# Designing a minibinder for a Paenibacillus DUF664 protein

The target is a DUF664 domain-containing protein from Paenibacillus.

Target sequence: MKTTHHALEMIRFHKWANLTMIQHVKELPAEMYRREVISSFPTLAEGLAHIYKVDRTWFMIMQGTGMADAMNETGSLQTDMRDLSLADLESAFEALSDDIYDFLVRQDDLDAILTLDNPYAGIRDVKLSELALQIVNHGTYHRGNLSAMLRQMGHASVMTELALYWYVK

Starting binder: MPDLSPDDREALEDFRVDVDMQAGAGDDVGFSIALVQFHLQTADGDIRAKLEALLRILREVRADEERRRRQ

A model of the two together, with the target as the first chain:
């Protein structure tokens, strides 16, 4: 029996969780996607776009792009993704999640060290697997924001917890 | 927004991208000031100088927001 590295399973969870949230938002009245609310993000579109932008940025860093360069190259990405239709954003999330998984599964050592050079926090060595978990943790954090926004809008949230994923995978 | 020099505007915008990447709060001046102050506790050299410049800029942004709120 083969065992899969936990970071790979967590990236699969992250994909499922994002797509589950998107499917739930598709079921809302169409005007809700861009409805403004006073919350962590001004709209659901902005929140989902933010998750995508940060996932893309970390993925560039995983592939060897410096932090400052990656942040500069994705500087307008959140706006671009916010302005997509929800269907196109869904497709973009699916493709990005698959690319991240495919990259990670091909690595010889998921616990290999990368050096991050944050222009404000300084230099830090991290494991590749820790970057994967940061992607997952950041997405979970903001899906919590989205759940609160849904309640503020008068709608039920959707379950995207890791424990649920164990039963549906 | 205060009238910032081009260099100060660029520094602020670069920093806002970093804060957004971590917390989605790059336009929250209070959070930004707290984050800079946190990093200043251990910073030295060029990083410290950059953070001190950012703190000055962020305080100008906060002061401008306060003035606009009173109008």
């Amino acid at each position: 029996m083969k065992t899969t590295h936990h970071a790979l399973e967590m990236i699969r969870f992250h994909k499922w969780a994002n797509l589950t949230m998107i499917q739930h938002v598709k079921e809302l009245p169409a005007e809700m996607y861009r409805r403004e609310v006073i919350s962590s993000f001004p709209t659901l579109a902005e929140g989902l776009a933010h998750i995508y932008k940060v996932d893309r940025t970390w993925f560039m860093i995983m592939q060897g792009t410096g932090m400052a360069d990656a942040m500069n190259e994705t500087g307008s990405l959140q706006t671009d993704m916010r302005d997509l239709s929800l269907a196109d954003l869904e497709s973009a999330f699916e493709a990005l999640s698959d690319d991240i998984y495919d990259f990670l599964v091909r690595q010889d050592d998921l616990d290999a060290i990368l050096t991050l050079d944050n222009p404000y926090a300084g230099i830090r060595d991290v494991k590749l697997s820790e970057l994967a978990l940061q992607i997952v943790n950041h997405g979970t954090y903001h899906r919590g924001n989205l759940s609160a926004m849904l309640r503020q809008m008068g709608h039920a949230s959707v379950m995207t917890e890791l424990a649920l994923y164990w039963y549906v995978k | 927004m205060p009238d910032l020099s081009p260099d100060d505007r660029e520094a602020l915008e670069d920093f806002r991208v970093d804060v957004d990447m971590q917390a989605g709060a790059g336009d929250d001046v209070g959070f930004s000031i707290a984050l800079v102050q946190f990093h200043l506790q251990t910073a030295d050299g060029d990083i410290r100088a950059k953070l001190e410049a950012l703190l000055r800029i962020l305080r100008e942004v906060r002061a401008d927001e306060e003035r606009r709120r009173r109008q």

Every structure and binding outcome here is a computed prediction, with no experimental measurement behind it.

## The binder's helices

The starting binder is our first parent, the best design so far, and it has no reliable pose from which to read contacts. How would binding shift if it took on D14→A and F15→H in helix 1 and L51→A in helix 3? It would likely weaken. The mutant has no convincing pose either, so contacts cannot say why.

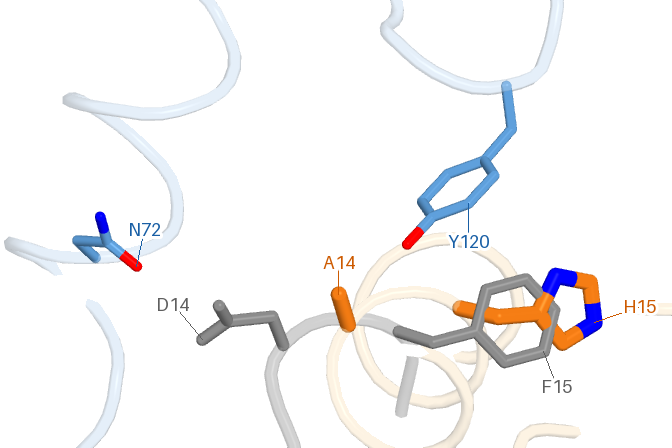
D14→A and F15→H near target N72 and Y120, with old side chains gray, new ones orange and target residues blue. Only one of the repeated predictions is pictured each time, with dashes for its possible hydrogen bonds; a bond that most other predictions lack is treated as absent in the text.

Do D14→K, Q22→L and L54→F, also at positions without known partners, leave affinity intact? No, predicted affinity drops. Reversing a charge and adding hydrophobic surface leaves the placement unresolved.

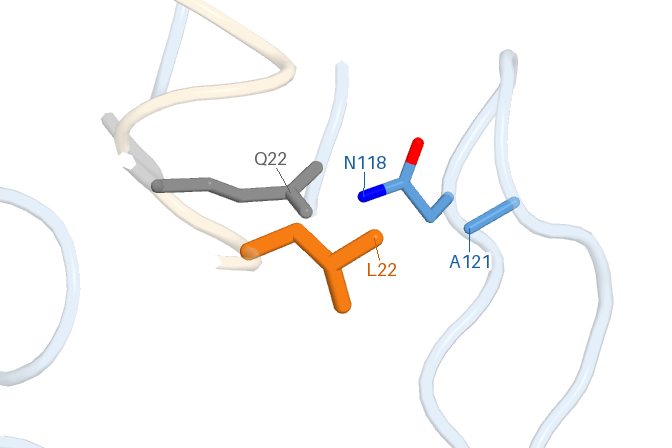
Q22→L near target N118 and A121.

How is binding affected by A11→Y and D18→Q, both in helix 1? Negatively, in the prediction. There is still no dependable interface to interpret.

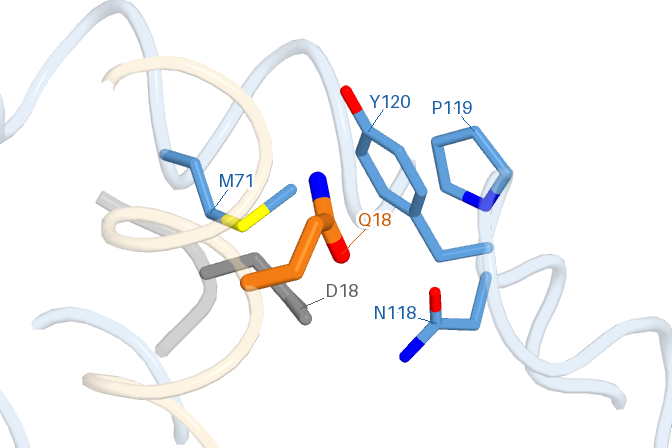
D18→Q near target M71, N118, P119 and Y120.

What would happen with D18→F and M21→E, plus G24→S in the following loop? Binding would probably weaken. The pose stays uncertain, as does the cause.

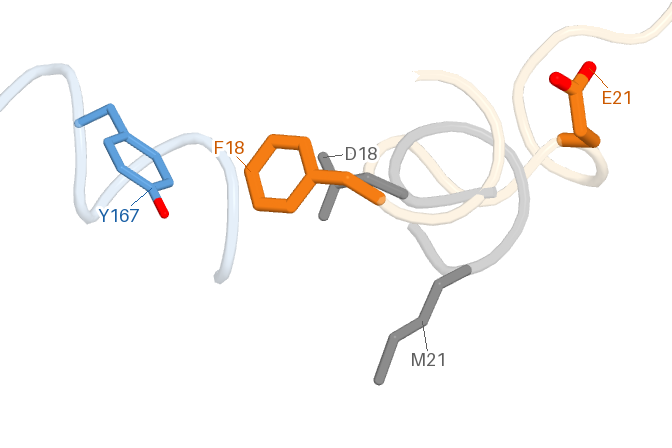
M21→E and D18→F superimposed, with target Y167.

Does affinity survive M21→K and A23→P? No, it is predicted to fall. Proline can disrupt a helix, but without a trustworthy pose that is only a guess.

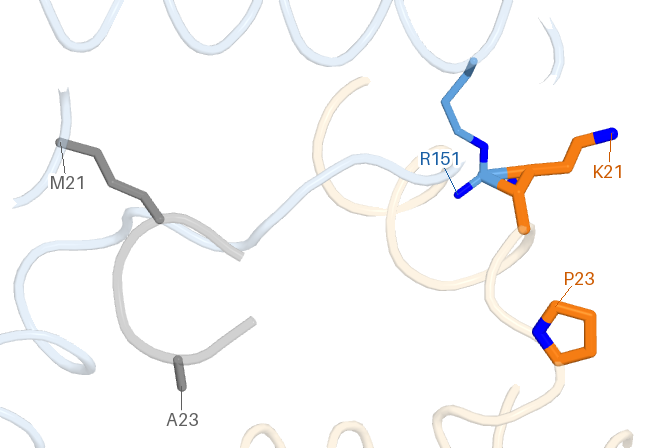
M21→K and A23→P superimposed, with target R151.

How does binding respond to V17→I and Q22→F, again in helix 1? Positively, by prediction, and a credible pose emerges. Binder I17 rests against target M71, while F22 grazes target N118. The added hydrophobic surface may help seat the helix, though neither mutation can claim the credit alone. This mutant becomes the parent.

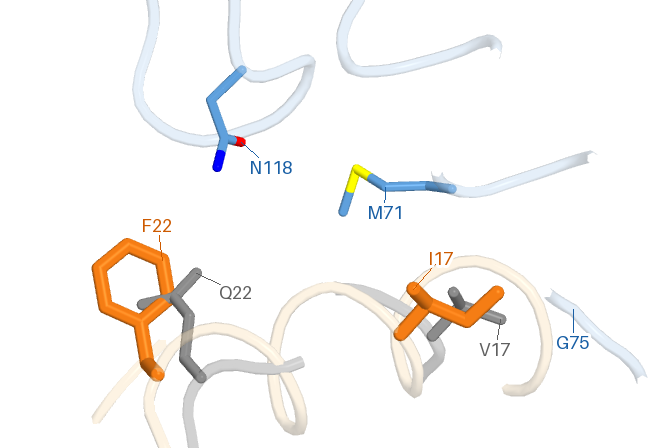
V17→I and Q22→F near target M71, G75 and N118.

## Helix 1 and the adjoining loop

Binder R16 and the loop residue D27 have no lasting contact with the target. How would binding shift with R16→L and D27→H? It would likely weaken. Neither replacement finds a partner. Binder M21 gains contact with target M71, while binder D20 loses its backbone hydrogen bond to target H138, so the effect may be indirect.

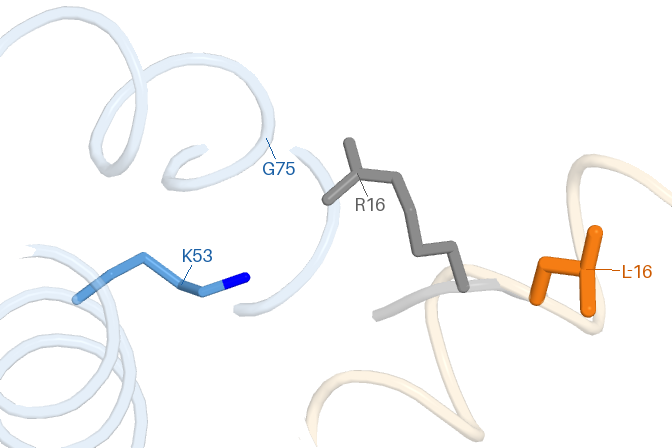
R16→L near target K53 and G75.

Binder F15 lies against target Y120 and makes a backbone hydrogen bond to it. Binder D18 touches target M71 and Y120 and hydrogen-bonds to N118. Binder M21 sits on target T57 and W58, with a backbone bond to Q134. Do F15→L, D18→W and M21→Q leave affinity intact?

No, modelled affinity drops. L15 keeps its contacts, but the pose shifts. W18 spreads over target M67, M71, N118, P119 and Y120 without the hydrogen bond, and Q21 moves to target K53 and M71. Binder I17 loses target M71, and binder D20 loses both target H50 and a salt bridge to K53. The bulky tryptophan or the polar glutamine may be displacing the helix.

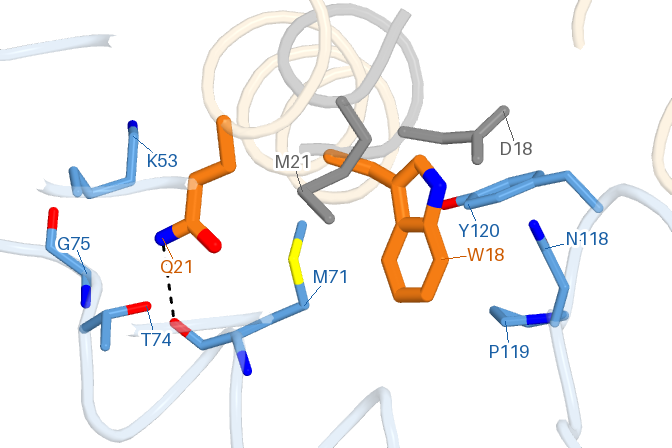
M21→Q and D18→W superimposed, with target K53, M71, N118, P119 and Y120.

## Around target Y120

Binder K50 and L54, in helix 3, both lean on target Y120, while binder F22 just brushes target N118. How is binding affected by F22→Y, K50→F and L54→I? Very negatively, the prediction says, and no reliable pose remains. Two of the side chains around that tyrosine have changed at once, which may spoil its fit.

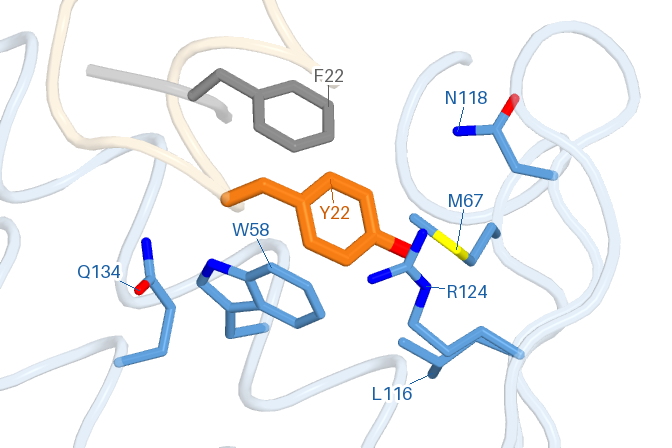
F22→Y near target W58, M67, N118 and Q134.

Binder G24 only skims target H50 and H142. What if G24→Q accompanies K50→F and L54→I instead? Binding would probably weaken sharply, and again the pose dissolves. Suspicion falls on the shared helix 3 pair, although it is never tested alone.

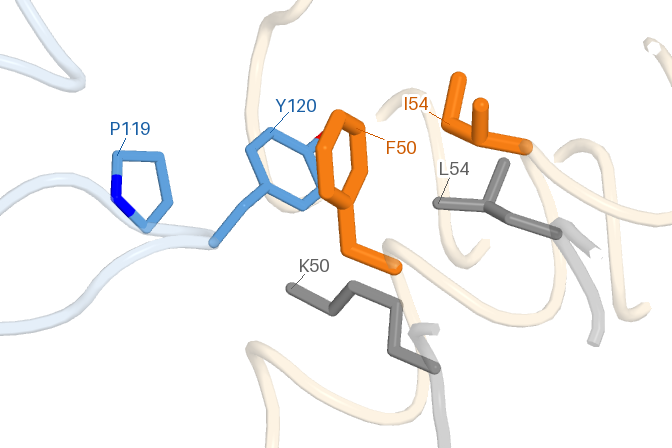
K50→F and L54→I superimposed, with target P119 and Y120.

Binder D14 grazes target Y120, F15 sits against it, and M21 covers target T57 and W58. Does affinity hold through D14→E, F15→M and M21→K? No, predicted affinity plunges and the placement becomes uncertain. Lysine plausibly brings a charge to a patch that prefers a nonpolar chain.

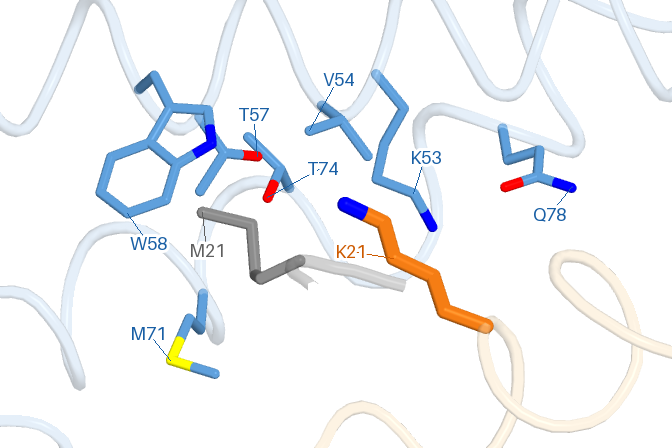
M21→K superimposed, with target K53, V54, T57, W58 and M71.

Binder I47 joins F15 in contacting target Y120, and G24 lies at the edge of target H50 and H142. How does binding respond to F15→I, G24→R and I47→Q? Very negatively, in the model, with no convincing pose left. Losing an aromatic ring and making a hydrophobic neighbour polar could undo the lining around Y120, though replacing the flexible glycine may also matter.

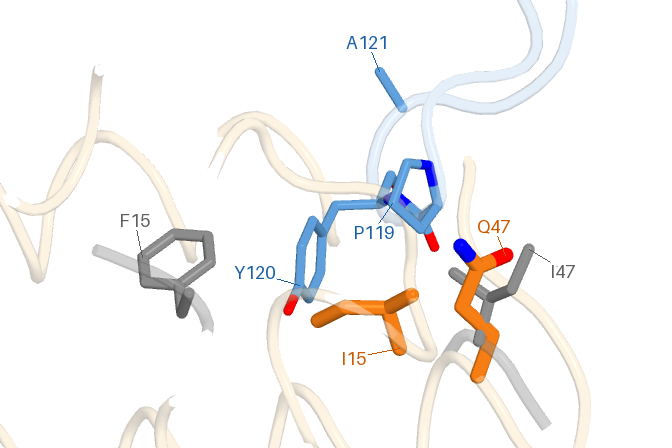
I47→Q and F15→I superimposed, with target P119, Y120 and A121.

## The middle of helix 1 and the outlying positions

Binder D18 touches target M71 and Y120 while hydrogen-bonding to N118. Binder A23 rests on target Y141, and R62 has no steady partner. How would binding shift with D18→Y, A23→R and R62→Q?

It would probably strengthen a great deal. Y18 keeps the contacts and hydrogen bond of D18 and now also presses against target N118. R23 only brushes target F41, H50 and H142, and Q62 stays free. Binder M21 gains target M71, although binder D20 loses contacts with target H50 and H138, and binder A25 leaves target F41.

Tyrosine offers both a ring for packing and a hydroxyl for bonding, a combination missing from the glutamine, phenylalanine and tryptophan tried here. It is the likeliest contributor, but no mutant isolates it. All three mutations pass into the new parent.

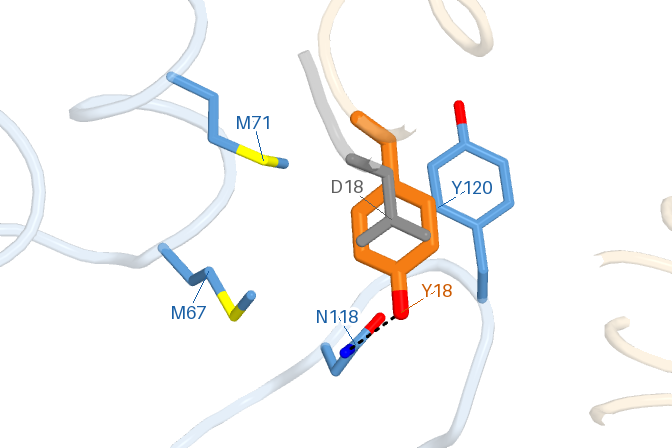
D18→Y near target M67, M71, N118 and Y120.

Binder V19, G30 and D46, one in each helix, make no persistent target contact. Do V19→A, G30→D and D46→E leave affinity unchanged? No, computed affinity actually increases. The replacements make no steady contacts either, so the interface does not explain it. Each generally suits a helix better than the residue it replaces, which might steady the fold. This mutant is now the parent.

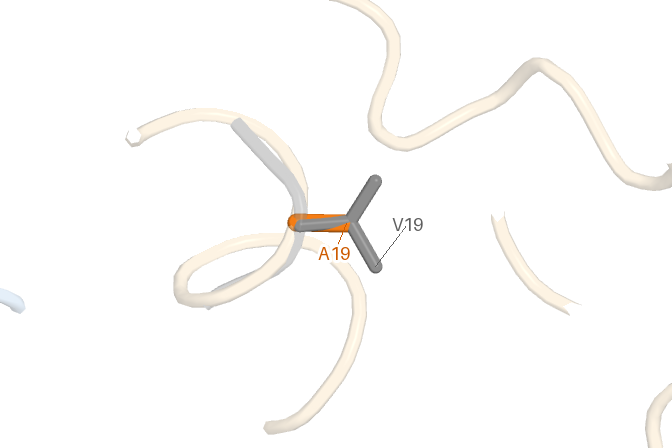
V19→A, with no target residue close enough to draw.

## Around target W58 and M71

Binder M21 now spans target V54, T57, W58 and M71, with a backbone bond to H138. Binder F15 still holds target Y120, while H39 in helix 2 skims target Y120 and A121. How is binding affected by F15→M, M21→L and H39→Q?

Negatively, by prediction. M15 preserves its contacts, and Q39 even hydrogen-bonds to the backbone of target Y120. L21 keeps target T57, M71 and the H138 bond but loses V54 and W58. Branched leucine seems unable to match methionine's reach.

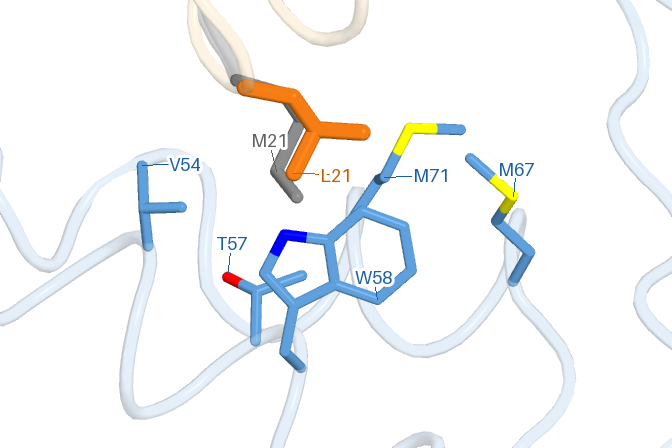
M21→L near target V54, T57, W58, M67 and M71.

Binder I17 touches target M71, and binder L54 touches target Y120. What would I17→F and L54→A do to binding? They would likely weaken it. F17 extends over target M71, N72 and G75, but A54 has no steady contact, and binder K50 loses its hydrogen bond to the backbone of target P119. The wider contact in helix 1 apparently fails to repay the loss in helix 3.

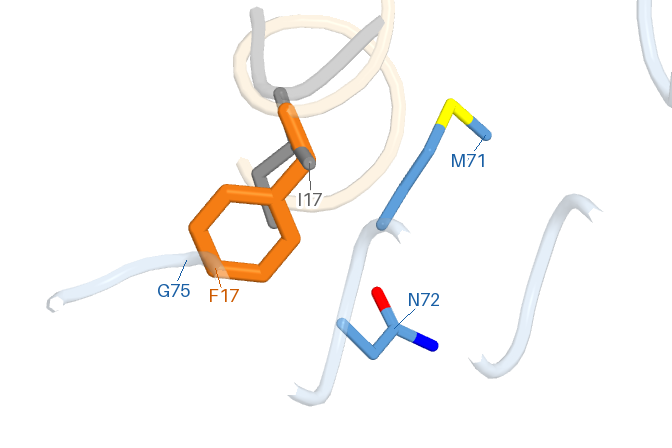
I17→F near target M71, N72 and G75.

With binder I17, M21 and L54 holding those same parental contacts, does affinity withstand I17→V, M21→N and L54→V? No, it is predicted to drop. V17 still reaches target M71, but N21 retains only M71, and binder V54 loses target Y120. Binder F22 picks up a backbone bond to target H50, yet the shorter side chains probably leave too much space unfilled.

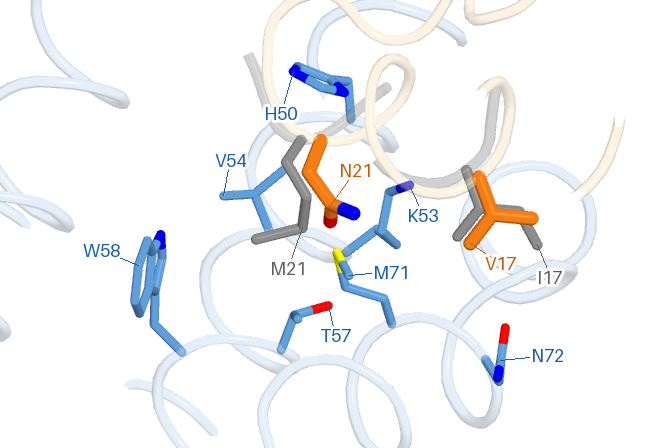
M21→N and I17→V near target V54, T57, W58 and M71.

Binder R23 lightly touches target H50 and H142, two residues along from the well-seated M21. How does binding respond to M21→Y and R23→Y? Very negatively, in the prediction. Y23 remains just as marginal, and Y21 keeps only target M71, even as binder H39 settles against target Y120 and A121. A rigid ring may not fit where flexible methionine does.

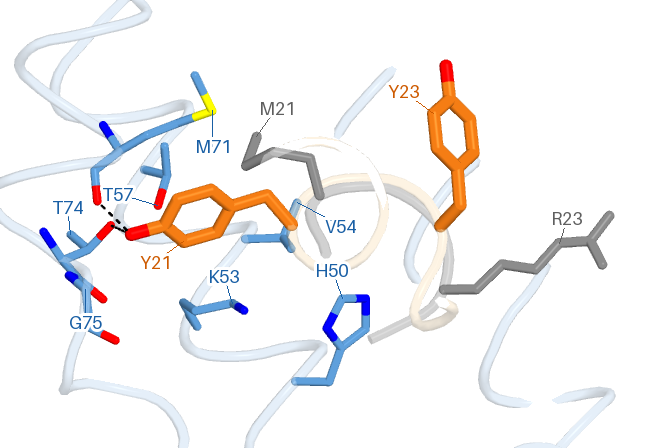
M21→Y and R23→Y near target H50, V54, T57 and M71.

Between binder M21 and R23, F22 makes a backbone bond to target H142. How would binding shift with M21→V, F22→M and R23→K? It would likely weaken. V21 touches only target M71, and M22 grazes target W58, M67 and H138 without the H142 bond. K23 reaches target Y141, while binder D20 hydrogen-bonds to target H50 and binder H39 meets target Y120. These gains seem not to offset the lost packing at position 21.

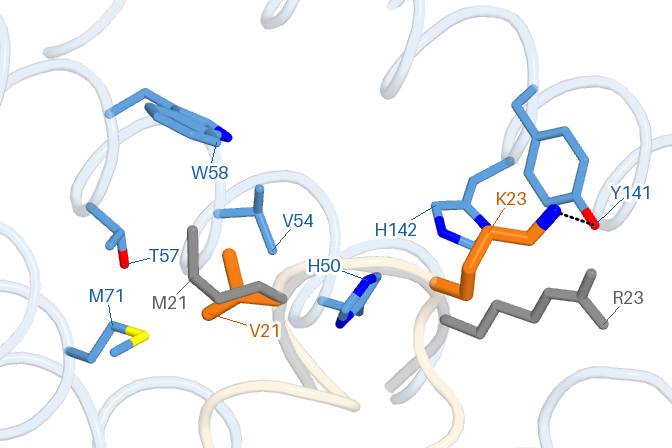
M21→V and R23→K near target V54, T57, W58, M71 and Y141.

## What this target wants

The best design carries V17→I, D18→Y, V19→A, Q22→F, A23→R, G30→D, D46→E and R62→Q. It has a confidently modelled interface and is predicted to bind far better than the start.

Final binder: MPDLSPDDREALEDFRIYADMFRGAGDDVDFSIALVQFHLQTADGEIRAKLEALLRILREVQADEERRRRQ

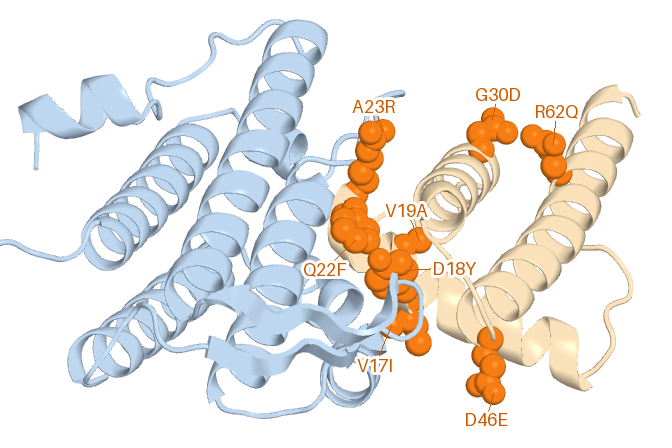
The final complex, with the target pale blue, the binder pale orange and side chains that differ from the start as orange spheres.

The predictions favor enclosing target Y120 with binder F15, Y18, I47, L51, L54 and K50, whose long chain ends in a group that bonds to the backbone of target P119. Position 18 appears to want a ring that can also hydrogen-bond to target N118, and position 17 a medium hydrophobic side chain against target M71.

At binder position 21, they favor long, flexible, nonpolar methionine across target V54, T57, W58 and M71. Backbone hydrogen bonds from binder D20, M21 and F22 to target H50, H138 and H142, respectively, hold that end of helix 1.

Because mutations always arrive in groups, single-residue lessons remain inferences. Still, the predictions argue against charged, polar, branched or aromatic replacements for binder M21, against shortening binder L54, and against disturbing the lining around target Y120, even in exchange for new contacts elsewhere.